# Questions at the interface: a minibinder on a DUF1161 domain-containing protein

## The surface the binder covers

The target is a DUF1161 domain-containing protein from Pseudomonadota. The surface in question is largely greasy. One side is the target's N-terminal loop, running from M1 through L4, L5, L6 and V7 to C11. The other is a loop from P74 to L82, where P74, A80 and L81 lie close to the polar or charged S75, D77 and K79. F15, L55 and N83 add to the site, and exposed backbone in both loops offers hydrogen-bonding partners.

Target: MRKLLLVLIPCGAAFAGSLDMSTLACKNLKINSATTLSDIQNNCVIKKQETAKGLYEVEFVNDATKKEVTCSFPSNDPKALLNSCK

The binder is a 93-residue helical minibinder, which begins like this:

Starting binder: DELYDYQDIFRKLGMEPLLRVANQILVAISIAAEEGDEEDIRLYRRLSARFLDRLLKKGKMSEKEAASDFMRFQLALAEAESEEEMDRFIDGQ

Backbone model:
Amino acid sequence: MRKLLLVLIPCGAAFAGSLDMSTLACKNLKINSATTLSDIQNNCVIKKQETAKGLYEVEFVNDATKKEVTCSFPSNDPKALLNSCK
Amino acid sequence: DELYDYQDIFRKLGMEPLLRVANQILVAISIAAEEGDEEDIRLYRRLSARFLDRLLKKGKMSEKEAASDFMRFQLALAEAESEEEMDRFIDGQ
């Protein structure tokens, strides 16, 4: 029995992964699951941007806490939606 | 990219759970692009676009309903032996 797709299913679809957005903000932007890469780039103080492990990671200052956070996106496309933050 | 087009549609229609499903698919593809088989990625992308189209046609659904449908899609992918099997699964959604 040959499986159609063996490697893709669990990689980026960790269903237990959730985004705690209660303390994430930049200027007028409240950061949530509909936030795009361009929203972050246009509203946040960006410290670093790079591709890591296939995801596009953006480090910026969270205005709510004044601490740096890193959020990942599926690509560097301006329309890419936020995946997760740490 | 066709998956981003679906996200735009879901956003305009207020289908937020489907935005997340589409984003999880895009994340999986991005991670797989590092080491994955290009043919498998193209197939996953095609099947996922069809799956999202079926969900769009079903209309609004809750977060739980969207997660359940997505889990069923992923399980079907893990068990499928042909594209036709997946096409039938998706058409039955």

Every structure and every binding verdict here is computed, not measured in a laboratory. "The template" means the best design so far; each candidate is compared with it, and its swaps are kept only if it is predicted to be better.

## Helices 2 and 3 on the two loops

Q: What do L19V (helix 2) and L43Q (helix 3) together do to binding?

A: They are predicted to weaken it, so the template stays as it is. In the template, the binder's L19 packs on target L81, and L43 packs on target L4 and L5. The candidate has no reliable predicted placement, so its new contacts can't be read. A polar glutamine probably suits a leucine pair less well than leucine does, but the two swaps aren't separated.

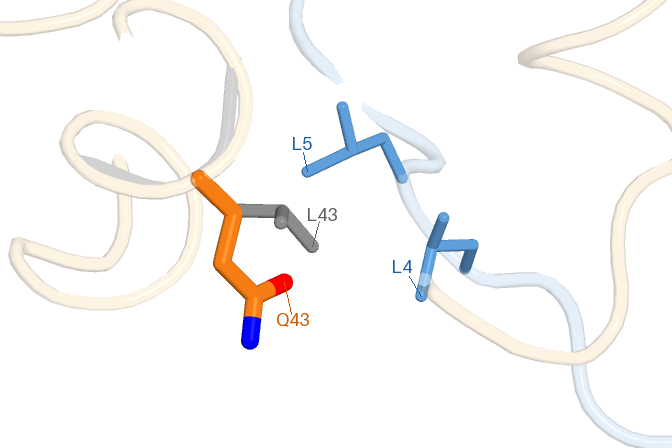
Close-up of L43Q near target L4 and L5, laid onto the earlier design's pose, with the old side chain gray, the new one orange and the target blue. Dashes in these pictures mark polar contacts in a single prediction; the text counts only contacts that most of the models share.

Q: Better, worse or tie: how is D40E, in helix 3, tagged?

A: A predicted tie, and D40 stays. D40 packs on target L5. E40 keeps that contact, adds V7, and its side chain hydrogen-bonds to the backbone of L6 and V7. The longer acid probably reaches further while keeping its charge. Elsewhere, binder Y4 loses its packing on D77, though the contacts don't show whether this offsets the gain.

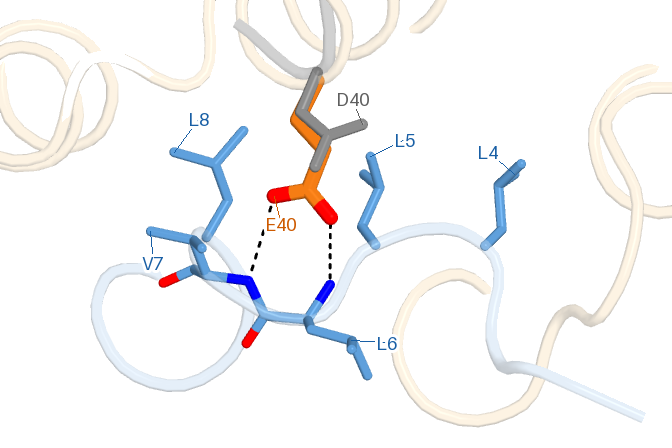
Close-up of D40E beside target L4, L5, L6, V7 and L8.

Q: Is the candidate with L19V and N23A, both in helix 2, predicted to be the better binder?

A: No, it is predicted to be far worse, and the template is unchanged. N23 packs on target L81 and hydrogen-bonds through its side chain to the backbone of L81 and L82. Alanine has no polar side-chain group to make those bonds, a likely part of the loss. L19V is present too, and the candidate settles into no dependable pose, so the blame can't be divided.

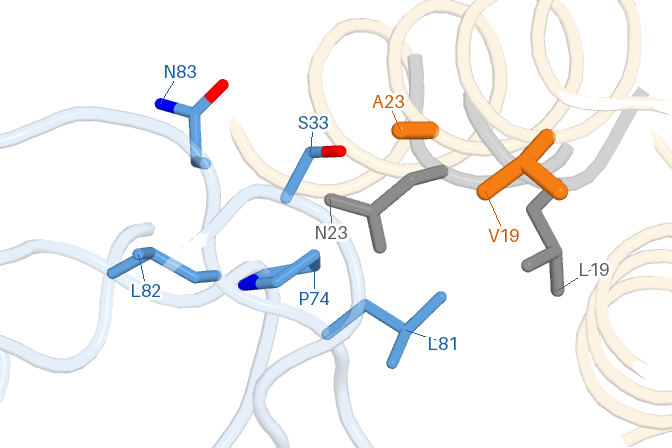
Close-up of N23A and L19V near target S33, P74, L81, L82 and N83.

## Helix 5, helix 1 and the middle of helix 2

Q: What does E83I, in helix 5, do to binding?

A: Nothing notable; binding is predicted to hold steady, and E83 stays. E83 only grazes target L4, while I83 packs against it. Isoleucine is the more natural partner for a leucine, yet this added contact brings no predicted gain.

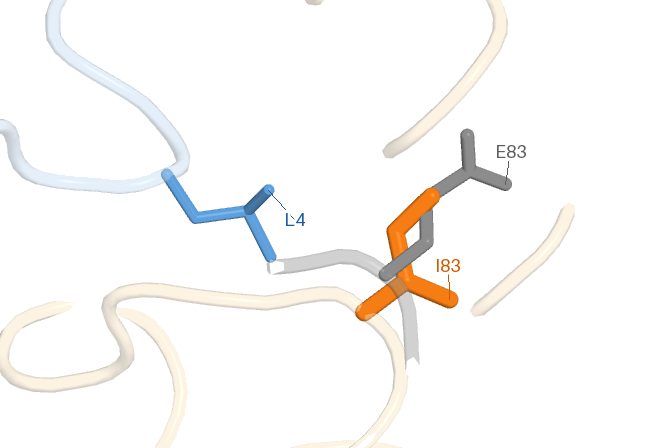
Close-up of E83I beside target L4.

Q: Better, worse or tie: how is Q7M, in helix 1, tagged?

A: Better, by prediction, so M7 joins the template. Both Q7 and M7 pack on target L81, so the partner is the same and the chemistry differs: methionine is nonpolar, which probably suits leucine better than glutamine's amide. Nearby, binder R11 gains a hydrogen bond to the backbone of K79. N23 gains packing on P74 but loses its bond to the backbone of L82, keeping the one to L81.

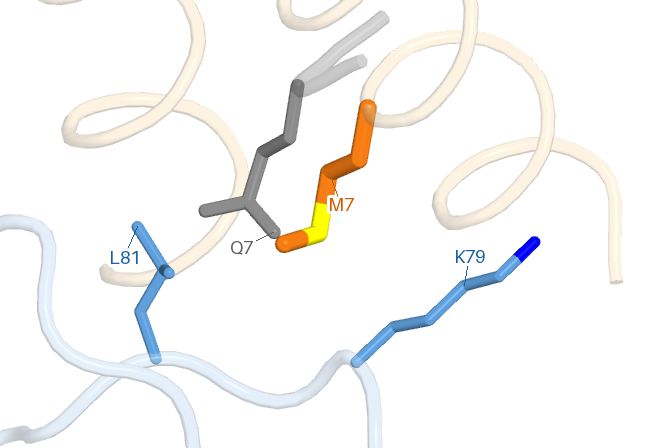
Close-up of Q7M near target K79 and L81.

Q: Is the candidate with N23Q and S30T, both in helix 2, predicted to be the better binder?

A: No, it is predicted to be far worse, and both swaps are dropped. N23 packs on target P74 and L81 and bonds to the backbone of L81; S30 packs on P74 and bonds to its backbone. Both replacements keep the polar group but are larger, so extra bulk may be poorly tolerated. The candidate has no trustworthy pose to confirm this or show which swap matters more.

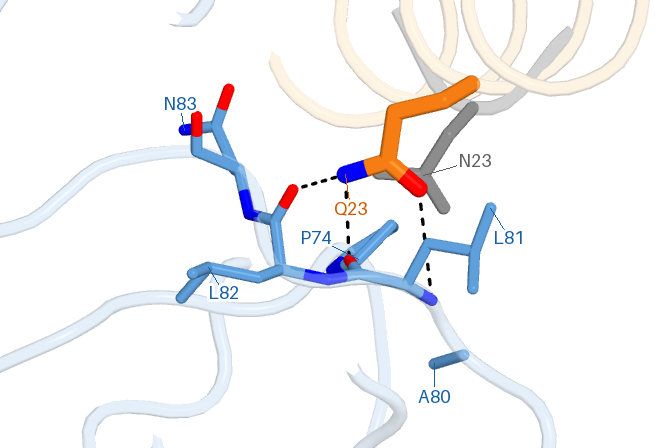
Close-up of N23Q near target P74, A80, L81, L82 and N83.

## The loop near M1 and the first half of helix 2

Q: What does E81W, in the loop after helix 4, do to binding?

A: Nothing notable; binding is predicted to hold steady, and E81 stays. E81 lightly touches target M1, R2 and L4, and W81 only M1 and R2, so the large aromatic ring finds little to pack on. The whole pose shifts as well. Binder Q24 gains a hydrogen bond to N83 and F70 packs on F15, while L77 lets go of L5.

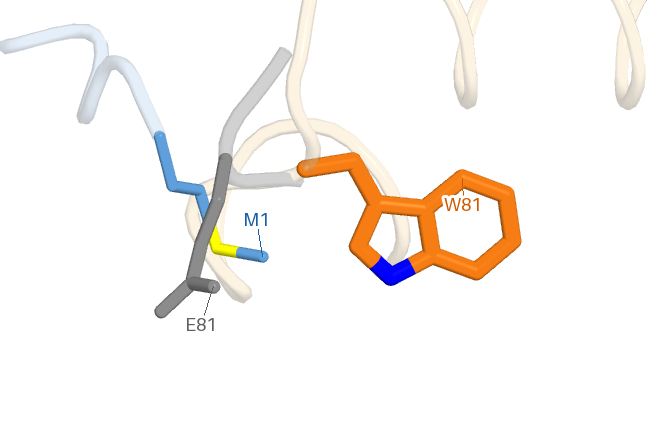
Close-up of E81W near target M1, with the old binder laid onto the new pose.

Q: Better, worse or tie: how is the candidate with L19E and N23L, both in helix 2, tagged?

A: Worse, and by a large predicted margin, so the template keeps L19 and N23. L19 packs on target L81, and N23 packs on P74 and L81 while bonding to the backbone of L81. The pair puts a charge where a greasy side chain met leucine, and removes the polar group that made the bond. Either could plausibly hurt, but no reliable pose separates them.

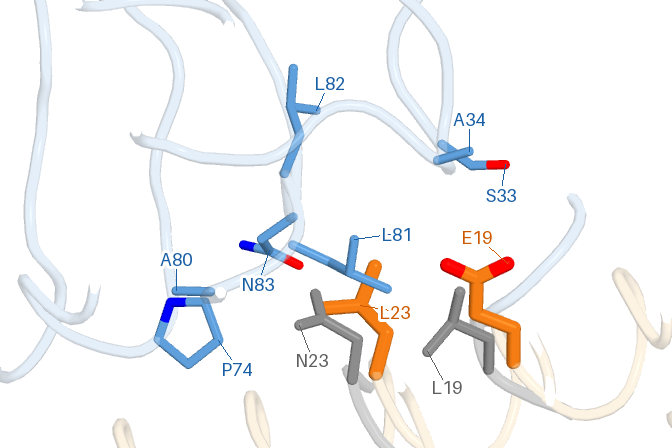
Close-up of N23L and L19E near target S33, A34, P74, A80, L81, L82 and N83.

Q: Is the L18M candidate, changed in helix 2, predicted to be the better binder?

A: No, it is predicted to be comparable, and L18 stays. Neither L18 nor M18 holds a steady contact with the target. Swapping one nonpolar side chain for another away from the interface would be expected to change little.

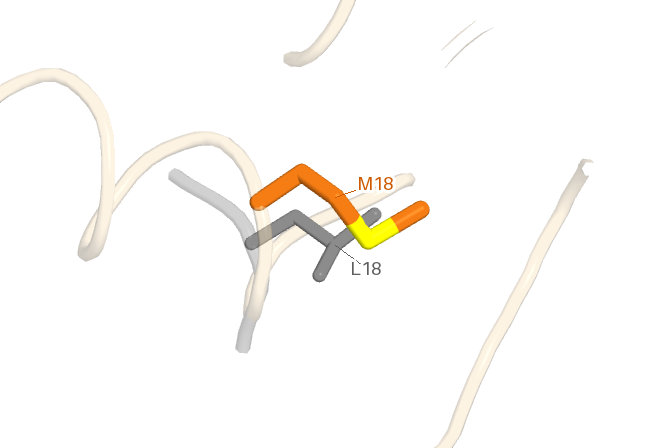
Close-up of L18M, with no target residue close enough to be drawn.

Q: What do R20I (helix 2) and G36A (the loop after it) together do to binding?

A: They are predicted to strengthen it, and both join the template. R20 packs on target S33, whereas I20 packs on F15, a nonpolar match. G36 has no steady target contact, whereas A36 packs on V7. Binder E16 also gains packing on A34. Added greasy contact is a reasonable explanation, but the two swaps share the credit.

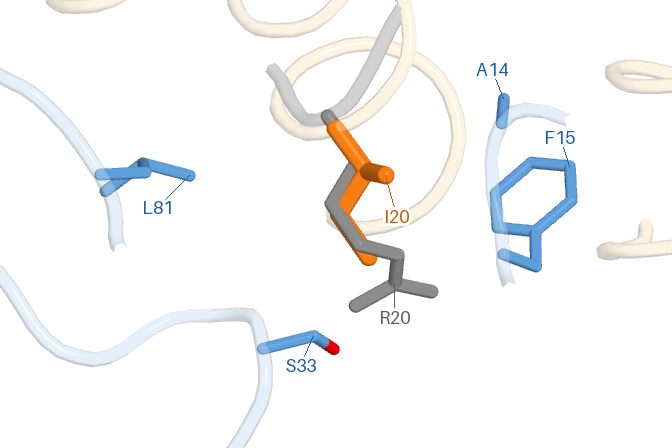
Close-up of R20I near target A14, F15, S33 and L81.

## Helices 2 and 4, and the K79 corner

Q: Better, worse or tie: how is the candidate with V27Q (helix 2) and Q74L (helix 4) tagged?

A: Worse, and by a large predicted margin; the template is unchanged. V27 packs on target P74 and N83, and Q74 packs on C11. Glutamine puts a polar amide where valine met proline, a plausible cost. No confident placement emerges, however, so the share due to Q74L is unknown.

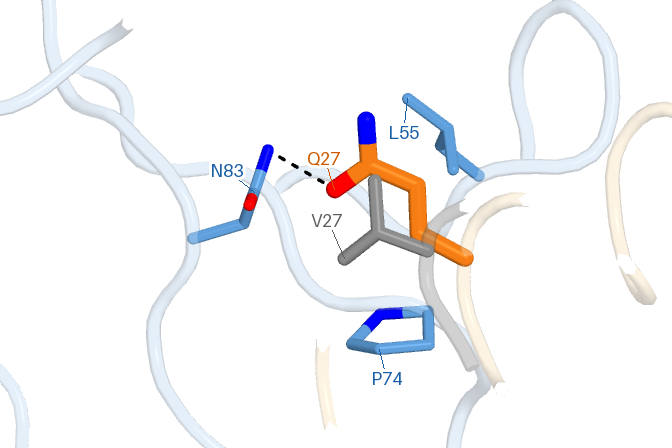
Close-up of V27Q near target L55, P74 and N83.

Q: Is the candidate with D8Y (helix 1) and E79D (helix 4) predicted to be the better binder?

A: No, it is predicted to be worse, and neither swap is kept. D8 packs on target K79 and forms a salt bridge with it; Y8 has no steady contact. D79 keeps the salt bridge that E79 makes with K3. Losing the negative charge opposite K79 is therefore the likelier cause, though not an isolated one. Binder R11 also loses its bond to the backbone of K79, while V21 gains packing on F15 and Y44 on L5.

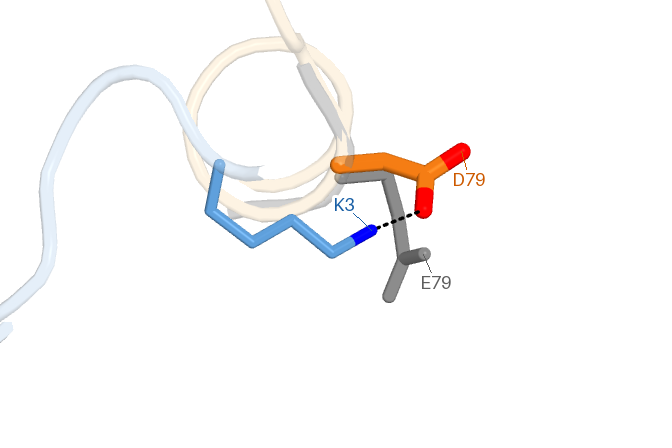
Close-up of E79D beside target K3.

Q: What do N23M (helix 2) and E63W (helix 4) together do to binding?

A: They are predicted to weaken it severely, and the template stands. N23 packs on target P74 and L81 and bonds to the backbone of L81, while E63 packs on F15. Methionine could still pack but can't replace asparagine's polar group, which may matter here. The bulky E63W swap clouds the reading, as does the lack of a dependable pose.

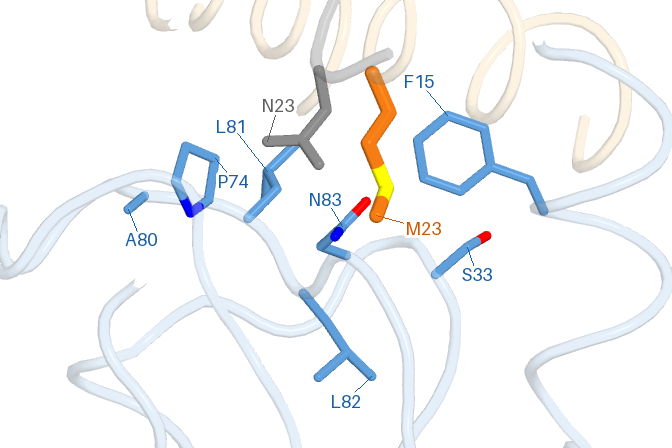
Close-up of N23M near target F15, S33, P74, A80, L81, L82 and N83.

Q: Better, worse or tie: how is the candidate with Y4D (helix 1) and P17M (helix 2) tagged?

A: Worse, by prediction, so Y4 and P17 stay. Y4 hydrogen-bonds to target S75 and packs on D77, K79 and A80. D4 loses all of that and sits near D77, where like charges should repel. P17 and M17 both just graze F15, so Y4D looks the more likely culprit, without proof.

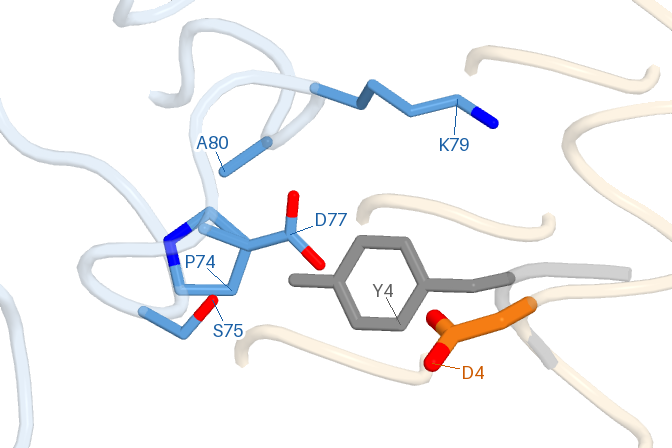
Close-up of Y4D near target P74, S75, D77, K79 and A80.

## Along the N-terminal loop and back to P74

Q: Is the candidate with E16L (helix 2) and D40E (helix 3) predicted to be the better binder?

A: No, it is predicted to be comparable, and neither swap is kept. E16 and L16 both pack on target A34. D40 packs on L5, while E40 packs on L5, L6 and V7 and bonds to the backbone of L6, V7 and L8. As before, the longer acid collects contacts without a predicted gain, and the contacts don't explain why.

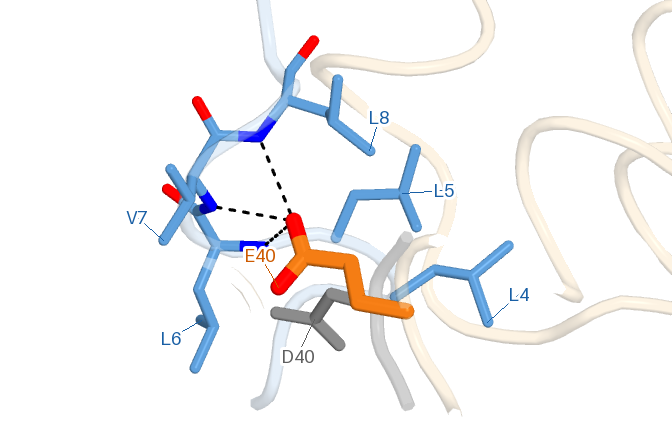
Close-up of D40E beside target L4, L5, L6, V7 and L8.

Q: What do M7K (helix 1) and E81A (the loop after helix 4) together do to binding?

A: They are predicted to weaken it severely, and the template keeps M7 and E81. M7 packs on target L81, and E81 packs on M1 and R2. A charged lysine is probably a poor partner for leucine, and alanine gives up the glutamate's charge near R2. With no reliable pose, their shares stay open.

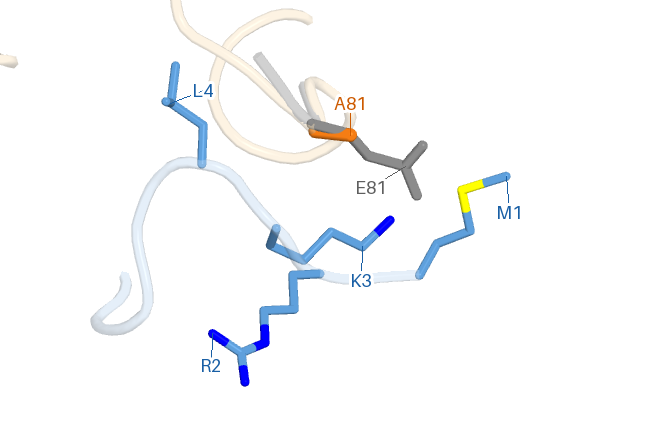
Close-up of E81A near target M1, R2, K3 and L4, laid onto the earlier design's pose.

Q: Better, worse or tie: how is the candidate with V27I (helix 2) and S82R (the loop before helix 5) tagged?

A: Worse, and by a large predicted margin; both swaps are dropped. The contacts don't explain it. I27 keeps valine's packing on target P74 and N83 and adds L55, and residue 82 merely brushes L4 either way. Binder A36 does lose its packing on V7, but Y44 gains L5 and E83 gains L4.

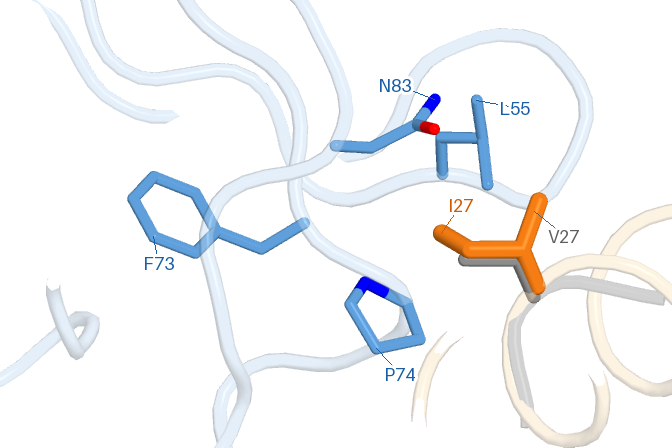
Close-up of V27I near target L55, F73, P74 and N83.

Q: Is the candidate with I25N (helix 2) and D40E (helix 3) predicted to be the better binder?

A: Yes, it is predicted to be better, and both swaps join the template. E40 packs on target L5 and L6 and bonds to the backbone of L6 and V7. Residue 25 has no steady target contact before or after, so its role is unclear. Binder Q74 gains packing on I9 and a bond to the backbone of P10, while E16 loses A34 and S30 loses its packing on P74. D40E brought no predicted gain alone or with E16L, so it can't claim this result.

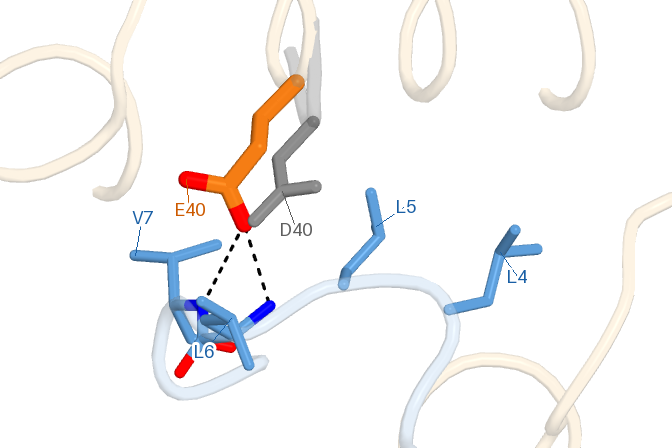
Close-up of D40E beside target L4, L5, L6 and V7.

The last template is also the best design overall. It carries Q7M, R20I, G36A, I25N and D40E, and is predicted to be far better than the starting binder.

Final binder: DELYDYMDIFRKLGMEPLLIVANQNLVAISIAAEEADEEEIRLYRRLSARFLDRLLKKGKMSEKEAASDFMRFQLALAEAESEEEMDRFIDGQ

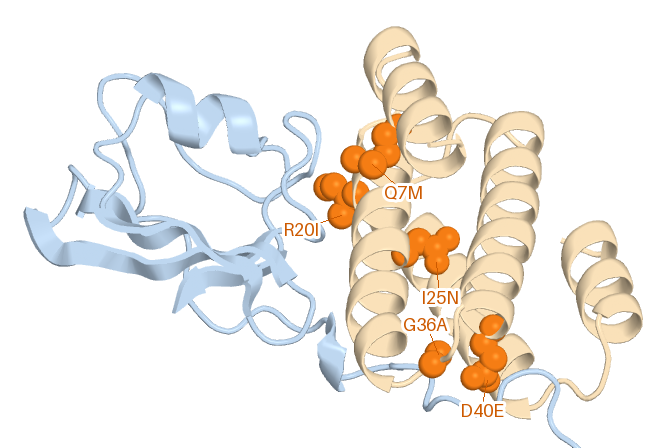
The whole final complex, with the target pale blue, the binder pale orange and the side chains that differ from the start shown as orange spheres.

## What this target wants from a binder

The predictions favor nonpolar side chains over the target's greasy loops. At position 7, facing L81, methionine is preferred to glutamine, and the candidate with lysine there does far worse. L19 on L81, L43 on L4 and L5, and V27 on P74 are best left alone: every candidate that changes one is predicted to be worse, though always alongside another swap. V27I is a warning that keeping the contacts doesn't guarantee the result.

Polar groups matter where they have a definite partner. N23, which bonds to the backbone of L81, looks the most sensitive: alanine, glutamine, leucine and methionine all come with large predicted losses, again always in pairs. The predictions also favor an acid at position 8 opposite K79, and a tyrosine at position 4 beside S75 rather than an acid near D77. Glutamate at position 40 reaches the backbone of L6 and V7, but its benefit is unproven.

Isoleucine at 20 and alanine at 36 are favored as a pair, for F15 and V7. At the rim, extra bulk such as E81W or E83I earns nothing in the predictions. The approach to avoid is putting charge against L81, removing the acid facing K79, or disturbing N23.